# Antibody Fv designs against a PAS domain-containing protein from Actinomycetes bacterium

Target sequence: MTNLARLTADSAPGRAAERDDPTHFCTHCGSLFDPSEVNGERPQRRRVCAECGLGVILTCAKTTLDSEGAVFLVVTSDLRISAASEEAERFFRIPEGLYGRPLLSVVTSPDGVGDLARHVVRAASGSRQTVTMPVEAASSRLPAGAIAARIGGCASPPAALLVIETARA

Starting Fv, numbered sequentially along each chain: VH: QVQLQESGPGLVKPSETLSLTCTVSGGSIDDDGLFWTWIRQSPGKGLEWIGHINQNENTDYNPSLKSRLTISIDTSKTQFSLKLSSVTAADTAIYYCVRYDVDYGFDIWGQGTMVTVSS VL: DIQMTQSPSSLSASVGDRVTITCQASQDIYNLLNWYQQKPGKAPKLLIYDAKKLHTGVPSRFSGSGSGTDFTFTISSLQPEDIATYFCQHGLASPGAFGGGTKVEIK

Folding the sequences together gives this model.
């Protein structure tokens, strides 16, 4: 029914998924950093974003997160949201915020919540693959047919990174 | 065909350490999305999850056992292991090593090994 | 922690009967529920994953249904080789809990 079945079937052979250099990102503002932009050597003490001062710096594959200021959620293996970007807060418009909520109370999938849950748990458990699948906001106010999600692992600490691809021009 | 086989002593004295090894054959144990798991079953009773480990050495343990429990993995030998210290008669059970696949659940089980804690 | 309540704890039925086992979760587990069969003296075997999907090689007389907190496992026509204890297990969060089991016997 959707093009995402073809995208899922093709996601495994991407050369970038296996050999992408890691990228660093702020969990709040979504700024991206190369390793050299984080004090030459990796400072064990500096986990807070130098740009906004509000997020912590995590690491993921560039194939999962490739743009500044993205709409994303950081999700632990128990399917709870542990961080959300500023743009995710604006996109979902949950009055009390996204932190700590069950993922599946915010995001569903026409392919089935079981498949979404499995991909997120696999990513949070250390999978190096990036998976793309269709998602919908649990609220019916957002266009369902324009929304795809990229799901991949992120680290320190381990979690899943769920990036919503928005069609905003 | 992936197969799992438990090995270790069947009799352990109280207060000592129970040590088991699971050997995985017919496949690799460093694949993503797999958790190498220990589950035990007291005679005639239910199944109790003990803990697991993945290829990156990420572990999670049953809170009731966590203070006595170590699970380790050796990807070069395709083995993972269980050590449970300070055992008592309550630790008498059949111990299974089990593969958890995030897509399917506990899909491959060892045959189980009976461990008796007795003085 | 998510608790799984399975009922009945045991049952007896005749060959050909429809057998139904239920499992209830203490909180929403969506469709992340699996069913296992343990024949006497053997290790458990996965039958059903994601509430209703049959694992490879599982006969079609086995089925599962439900979502959320209430789940049902059905054997449409009980066979002699189905004598076993059946367990449910949730796949949400790392320490997935097992139900207490249902022992199925032939009358």
């Amino acid at each position: 029914m959707t093009n995402l079945a073809r995208l899922t079937a093709d996601s495994a052979p991407g050369r970038a998924a296996e050999r992408d250099d890691p990228t660093h990102f702020c969990t709040h503002c979504g700024s991206l950093f190369d390793p050299s932009e984080v004090n030459g050597e990796r400072p064990q003490r500096r986990r807070v974003c130098a740009e906004c001062g509000l997020g912590v710096i995590l690491t993921c594959a560039k194939t999962t997160l490739d743009s500044e200021g993205a709409v994303f959620l950081v999700v632990t293996s128990d399917l709870r949201i542990s961080a959300a970007s500023e743009e995710a807060e604006r996109f979902f418009r949950i009055p009390e915020g996204l932190y700590g909520r069950p993922l599946l109370s915010v995001v569903t999938s026409p392919d089935g919540v079981g498949d979404l849950a499995r991909h997120v748990v696999r990513a949070a458990s250390g999978s190096r693959q990036t998976v793309t699948m269709p998602v919908e906001a649990a609220s019916s106010r957002l266009p369902a047919g324009a929304i795809a999600a990229r799901i991949g692992g992120c680290a320190s600490p381990p979690a899943a990174l769920l990036v919503i691809e928005t069609a905003r021009a | 065909q992936v197969q799992l086989q438990e090995s270790g002593p069947g009799l352990v004295k109280p207060s000592e350490t129970l040590s088991l090894t699971c050997t995985v054959s017919g496949g690799s144990i460093d694949d993503d999305g797999l958790f190498w798991t220990w589950i035990r079953q007291s005679p005639g009773k239910g199944l109790e999850w003990i803990g697991h480990i993945n290829q990156n050495e990420n572990t999670d343990y049953n809170p009731s056992l966590k203070s006595r429990l170590t699970i380790s993995i050796d990807t070069s030998k395709t083995q993972f292991s269980l050590k449970l210290s300070s055992v008592t008669a309550a630790d008498t059970a059949i111990y299974y090593c089990v593969r958890y696949d995030v897509d399917y659940g506990f899909d491959i089980w060892g045959q189980g090994t009976m461990v008796t804690v007795s003085s | 922690d998510i608790q799984m309540t399975q009922s009945p704890s045991s049952l007896s039925a005749s060959v050909g009967d429809r057998v139904t086992i239920t499992c209830q979760a203490s909180q929403d587990i969506y469709n992340l529920l699996n069913w296992y069969q343990q024949k006497p003296g053997k290790a458990p075997k996965l039958l059903i994953y994601d509430a209703k999907k049959l694992h490879t090689g599982v006969p079609s007389r086995f089925s599962g249904s439900g979502s959320g907190t209430d789940f049902t496992f059905t054997i449409s026509s009980l066979q002699p080789e189905d004598i076993a204890t059946y367990f449910c297990q949730h796949g949400l969060a790392s320490p997935g809990a097992f139900g207490g089991g249902t022992k199925v016997e032939i009358k």

All structures and effects on binding described here were computed by a structure prediction model and are best read as reasonable guesses, not measurements.

## Design 1: VL Y30→R

Put simply, VL Y30→R was predicted to make the binder stick less tightly. The mutation replaced an aromatic ring in CDR-L1 with a flexible cation. Neither this variant nor the starting Fv docked reliably, so no contact could explain the decline. The starting Fv remained the parent sequence.

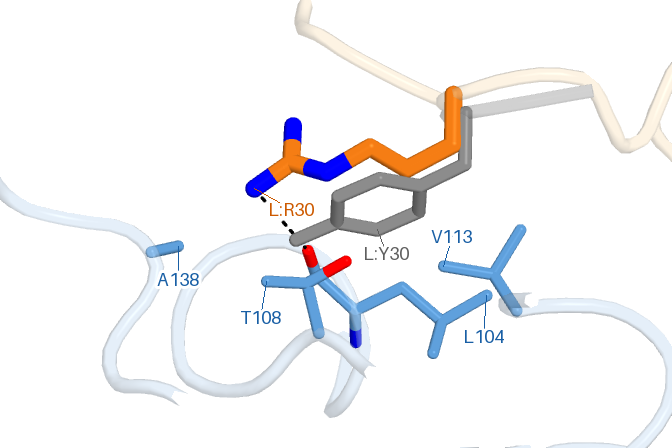
VL Y30→R near target L104, T108, V113 and A138, with the old side chain gray, the new one orange and target residues blue. Each close-up shows one of several predicted models, with close polar atoms joined by dashes; the description keeps to bonds found in a majority of the models.

## Design 2: VH D103→L with VL Y30→R, D50→Y and K53→R

These four mutations on the target: probable impairment. Together they removed acids from CDR-H3 and CDR-L2 and added a positive charge to CDR-L1. Placement stayed uncertain, and no single mutation could be blamed.

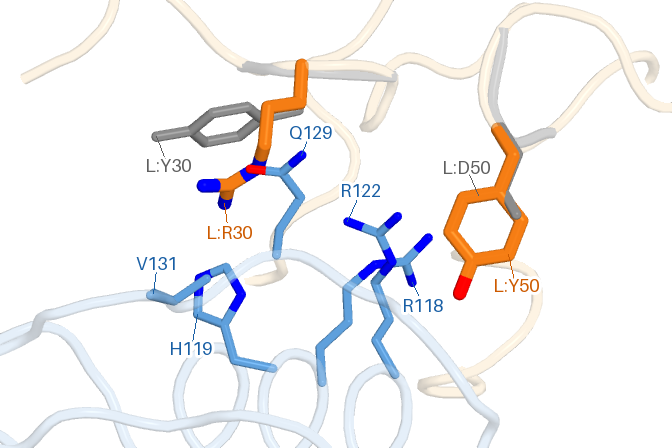
VL Y30→R and D50→Y with target R118, H119, R122, Q129 and V131.

## Design 3: VH V102→W

Variant VH V102→W behaved as a compromised binder in the model. Tryptophan added considerable bulk to CDR-H3 without yielding a dependable complex, so the cause stayed unresolved.

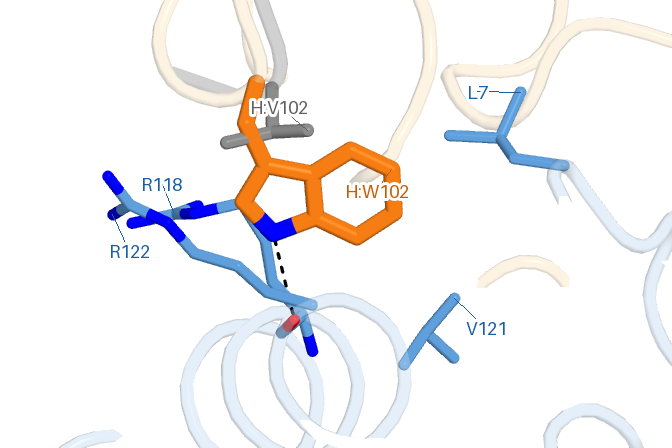
VH V102→W with target L7, R118, V121 and R122.

## Design 4: VH N54→V with VL Y30→K, L32→I and K53→L

Status of this combination: predicted affinity diminished versus the parent sequence. CDR-H2 lost a hydrogen-bonding amide, CDR-L1 gained a charge and a β-branched side chain, and CDR-L2 lost a charge. Without trustworthy contacts, their effects could not be separated.

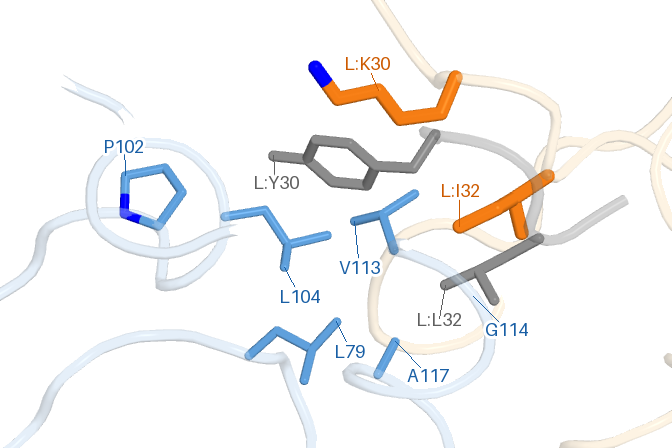
VL Y30→K and L32→I with target L79, P102, L104, V113, G114 and A117.

## Design 5: VH D32→N

Put simply, VH D32→N was expected to loosen binding. This CDR-H1 mutation removed a negative charge while nearly preserving shape. The charge may have mattered, although the model offered no settled interface to show how.

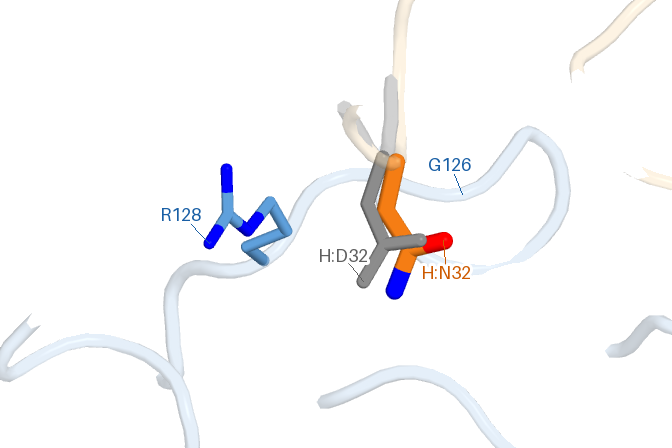
VH D32→N with target G126 and R128.

## Design 6: VH G33→P and D101→N with VL N31→G and L32→E

This set on the target: probable impairment. It restricted the CDR-H1 backbone, neutralized a CDR-H3 acid, and gave CDR-L1 more flexibility and a charge in place of leucine. Docking remained too uncertain to explain the result.

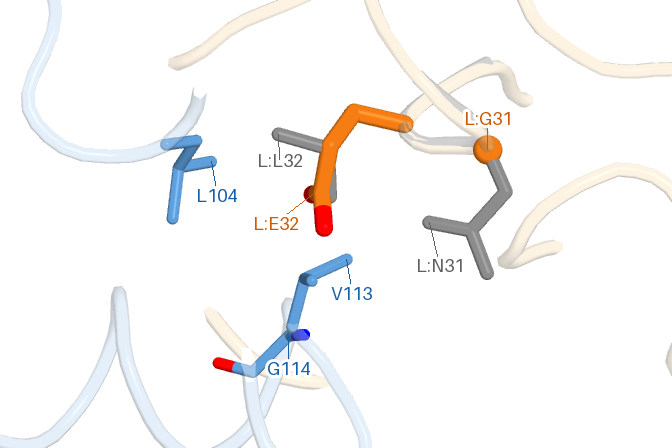
VL L32→E and N31→G with target L104, V113 and G114.

## Design 7: VH V102→A

Variant VH V102→A was modelled as a compromised binder. Shrinking this CDR-H3 side chain, like enlarging it, gave no reliable placement. Valine may have been about the size the position needed.

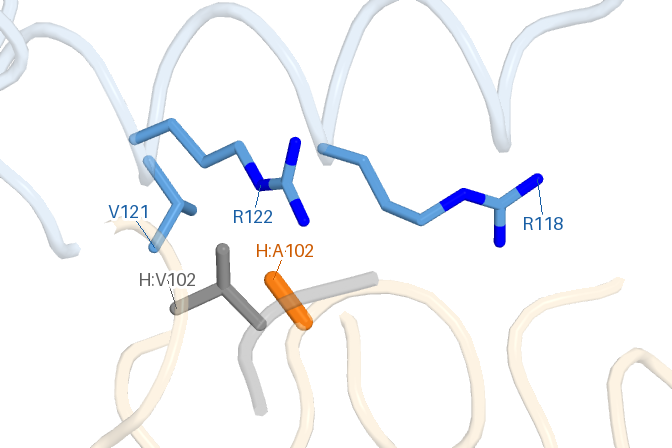
VH V102→A with target R118, V121 and R122.

## Design 8: VL L32→N

Status of VL L32→N: computed affinity diminished versus the parent sequence. A polar amide replaced a hydrophobic CDR-L1 side chain of similar size. Lost nonpolar surface was a plausible cause, but the binding mode was still undefined.

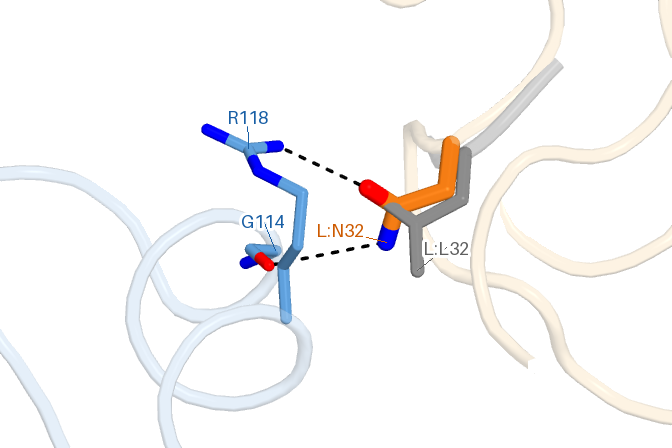
VL L32→N with target G114 and R118.

## Design 9: VH D103→E

Put simply, VH D103→E was predicted to make the binder stick more tightly. Where the parent sequence had no dependable placement, this variant docked with CDR-H3 against a target helix. VH E103 formed a salt bridge with target R122, rested against target R118 and hydrogen-bonded to it through its own backbone.

Glutamate kept the negative charge and added one methylene of reach, which may have helped it meet these arginines in this sequence context. The variant became the parent sequence.

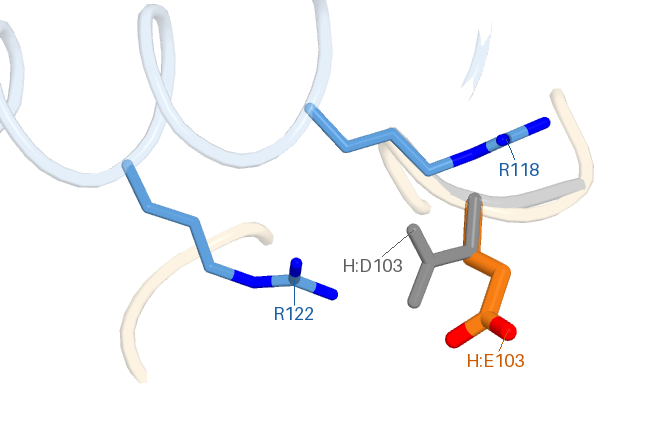
VH D103→E with target R118 and R122.

## Design 10: VL L92→P

VL L92→P on the target: probable improvement, and a large one. In CDR-L3, leucine had lain against target L79 on a strand. The binder now shifted, and proline sat against A117 and V121 on the target helix. VL A93 took up contact with target L79, while VL Y30 gained a hydrogen bond to the backbone of target L104.

The compact ring probably suited the small nonpolar side chains on that helix face, and its restricted backbone may have steadied the loop. The benefit seemed to extend beyond one residue to the seating of VL. The mutation was carried forward with VH E103.

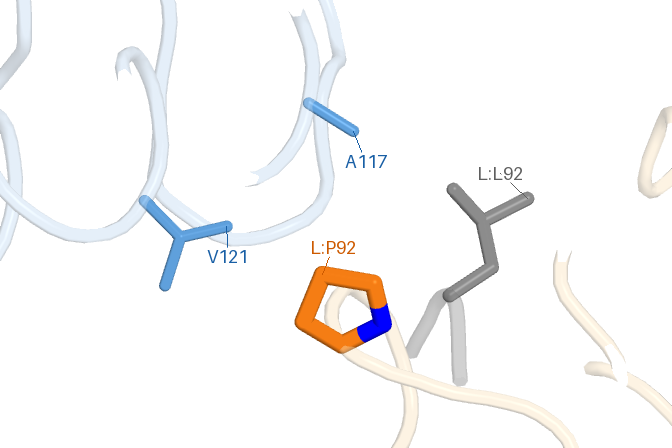
VL L92→P with target A117 and V121.

## Design 11: VH Q55→E

Variant VH Q55→E behaved in the model as a binder equivalent to the parent sequence. Neither side chain at this CDR-H2 position touched the target consistently, so the added charge apparently had no partner. The mutation was not kept.

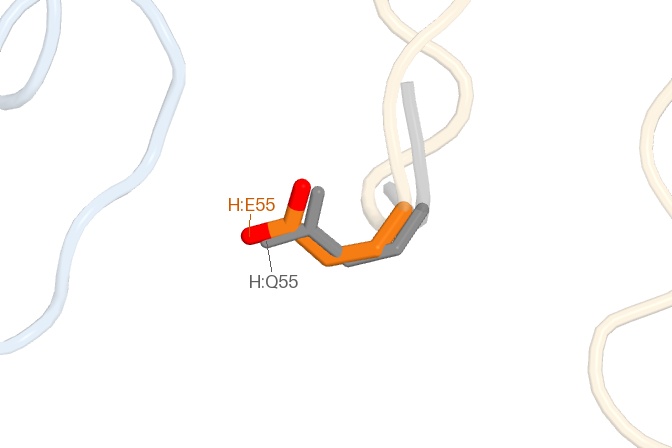
VH Q55→E, with no target residue close enough to be drawn.

## Design 12: VH D101→R and E103→Y with VL Y30→F and Y49→F

Status of these four mutations: predicted affinity greatly diminished versus the parent sequence. The complex no longer had a reliable arrangement. In the parent sequence, VH E103 had bridged target R118 and R122, despite lying near the like-charged target D115, and VH D101 had grazed target R122. VL Y30 had hydrogen-bonded to the backbone of target L104 and S105 and leaned on target L104 and V113. Framework residue VL Y49 had made no lasting contact.

Removing two acids and introducing an arginine beside target arginines was the likeliest cause, though no mutation was isolated. The parent sequence was unchanged.

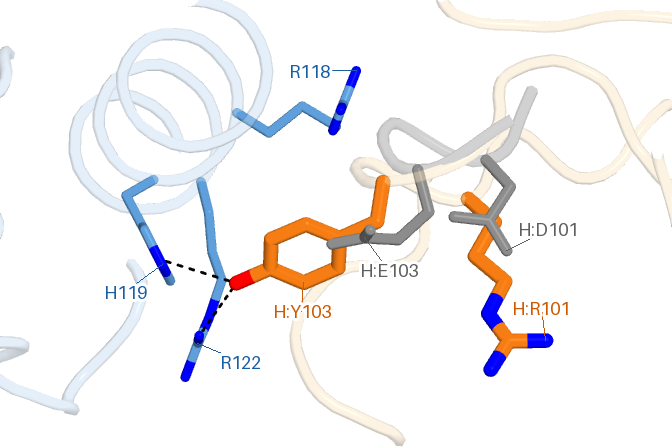
VH E103→Y and D101→R with target R118, H119 and R122.

## Design 13: VH E57→G with VL Y30→N, Y49→L and A93→G

Put simply, this combination was expected to stick about as well as before. In CDR-H2, VH G57 gave up the glutamate's packing and salt bridge with target R15. VL N30 lost the tyrosine's hydrogen bonds but still lay against target L104 and V113. VL L49 newly brushed target R118. VL G93 only skimmed target S77, D78 and L79, where alanine had nestled against the last two.

The lost contacts may have been dispensable, or their loss offset elsewhere. None of these mutations was carried forward.

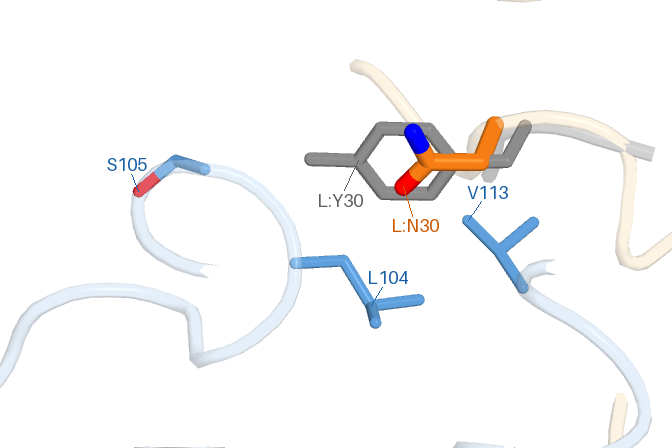
VL Y30→N with target L104, S105 and V113.

## Design 14: VH I29→D

VH I29→D on the target: probable wash. This CDR-H1 position had no consistent target contact before or after the mutation. The binder shifted in the model, but the new acid found no steady partner, and the parent sequence was retained.

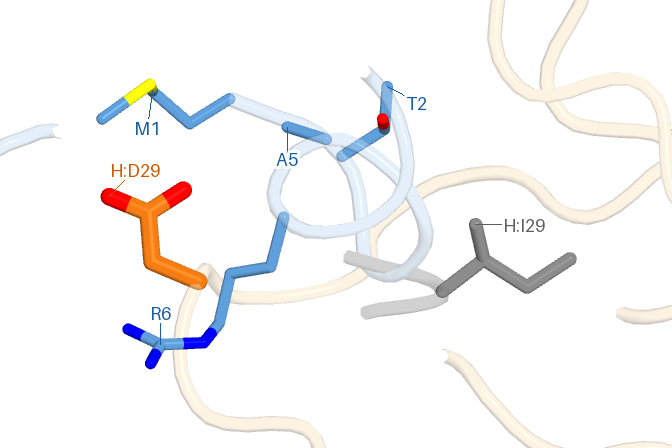
VH I29→D with target M1, T2, A5 and R6.

## Design 15: VH E57→D, E103→D and G105→P with VL Y30→F

This variant behaved as an improved binder in the prediction. VH D103, a return to the starting residue, kept the salt bridge to target R122. It gave up the glutamate's contacts with target R118 and its unfavorable approach to target D115. VH P105 in CDR-H3 now rested against target R118, where glycine had made no steady contact. VL F30 lacked the tyrosine's hydrogen bonds but lay across target P102, L104 and S105. VH D57 no longer reached target R15.

Elsewhere, VH D32 gained a salt bridge to target R122, VH D60 a hydrogen bond to target S77, and VL L32 contact with target L104. VH N56 lost its hydrogen bond to the backbone of target S125.

Proline may have stiffened CDR-H3 and covered target R118, letting the shorter acid suffice, but no single mutation could be credited. The presence of VL F30 here also suggested that it had not been the main problem in design 12. All four mutations were kept.

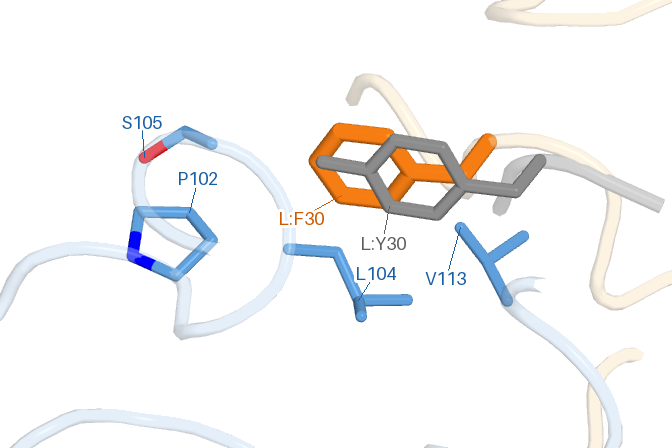
VL Y30→F with target P102, L104, S105 and V113.

## The resulting Fv

Design 15 was the best overall, with a confidently modelled interface and much stronger predicted binding than the starting Fv. It differed from the start by VH E57→D, VH G105→P, VL Y30→F and VL L92→P.

Final sequence: VH: QVQLQESGPGLVKPSETLSLTCTVSGGSIDDDGLFWTWIRQSPGKGLEWIGHINQNDNTDYNPSLKSRLTISIDTSKTQFSLKLSSVTAADTAIYYCVRYDVDYPFDIWGQGTMVTVSS VL: DIQMTQSPSSLSASVGDRVTITCQASQDIFNLLNWYQQKPGKAPKLLIYDAKKLHTGVPSRFSGSGSGTDFTFTISSLQPEDIATYFCQHGPASPGAFGGGTKVEIK

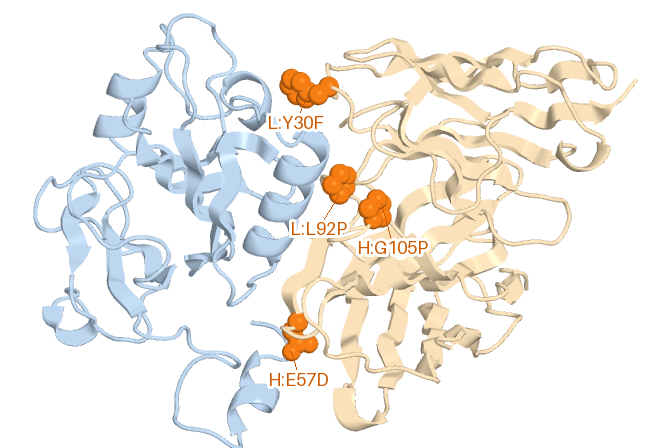
The whole final complex, with the target pale blue, the binder pale orange and side chains that differ from the start as orange spheres.

## What this target wanted from a binder

The predictions favored acids around the target's helical arginines. VH D32 and D103 paired with target R122, and VL D50 with target R118. Either aspartate or glutamate could serve at VH 103, depending on the surrounding sequence. The charge match remained imperfect, with VL D50 near target D115 and VL K53 near target R118.

They also favored compact nonpolar side chains on that helix. VL P92, the largest gain from a single mutation, covered target A117, R118 and V121. VH V102 lay against target R118, V121 and R122, VH P105 against target R118, and VL L32 between target L104 and A117. Aromatic rings flanked this core, with VH F35 on target V121 and S125 and VL F30 at target L104, where tyrosine or asparagine had also fitted.

Polar groups lined the rim. VH N54 hydrogen-bonded to target S125, VH D32 to target S127, VH D60 and the VL S94 backbone to target S77, and VL Q27 to target R80. The salt bridge to target R15 appeared dispensable.

The predictions argued against removing acids from CDR-H3 or VH 32, resizing VH V102, making VL 32 polar or placing a cation at VL 30, although much of that evidence came from uncertain complexes or combined mutations. Acids added away from steady target contact, at VH 29 or 55, brought no predicted gain.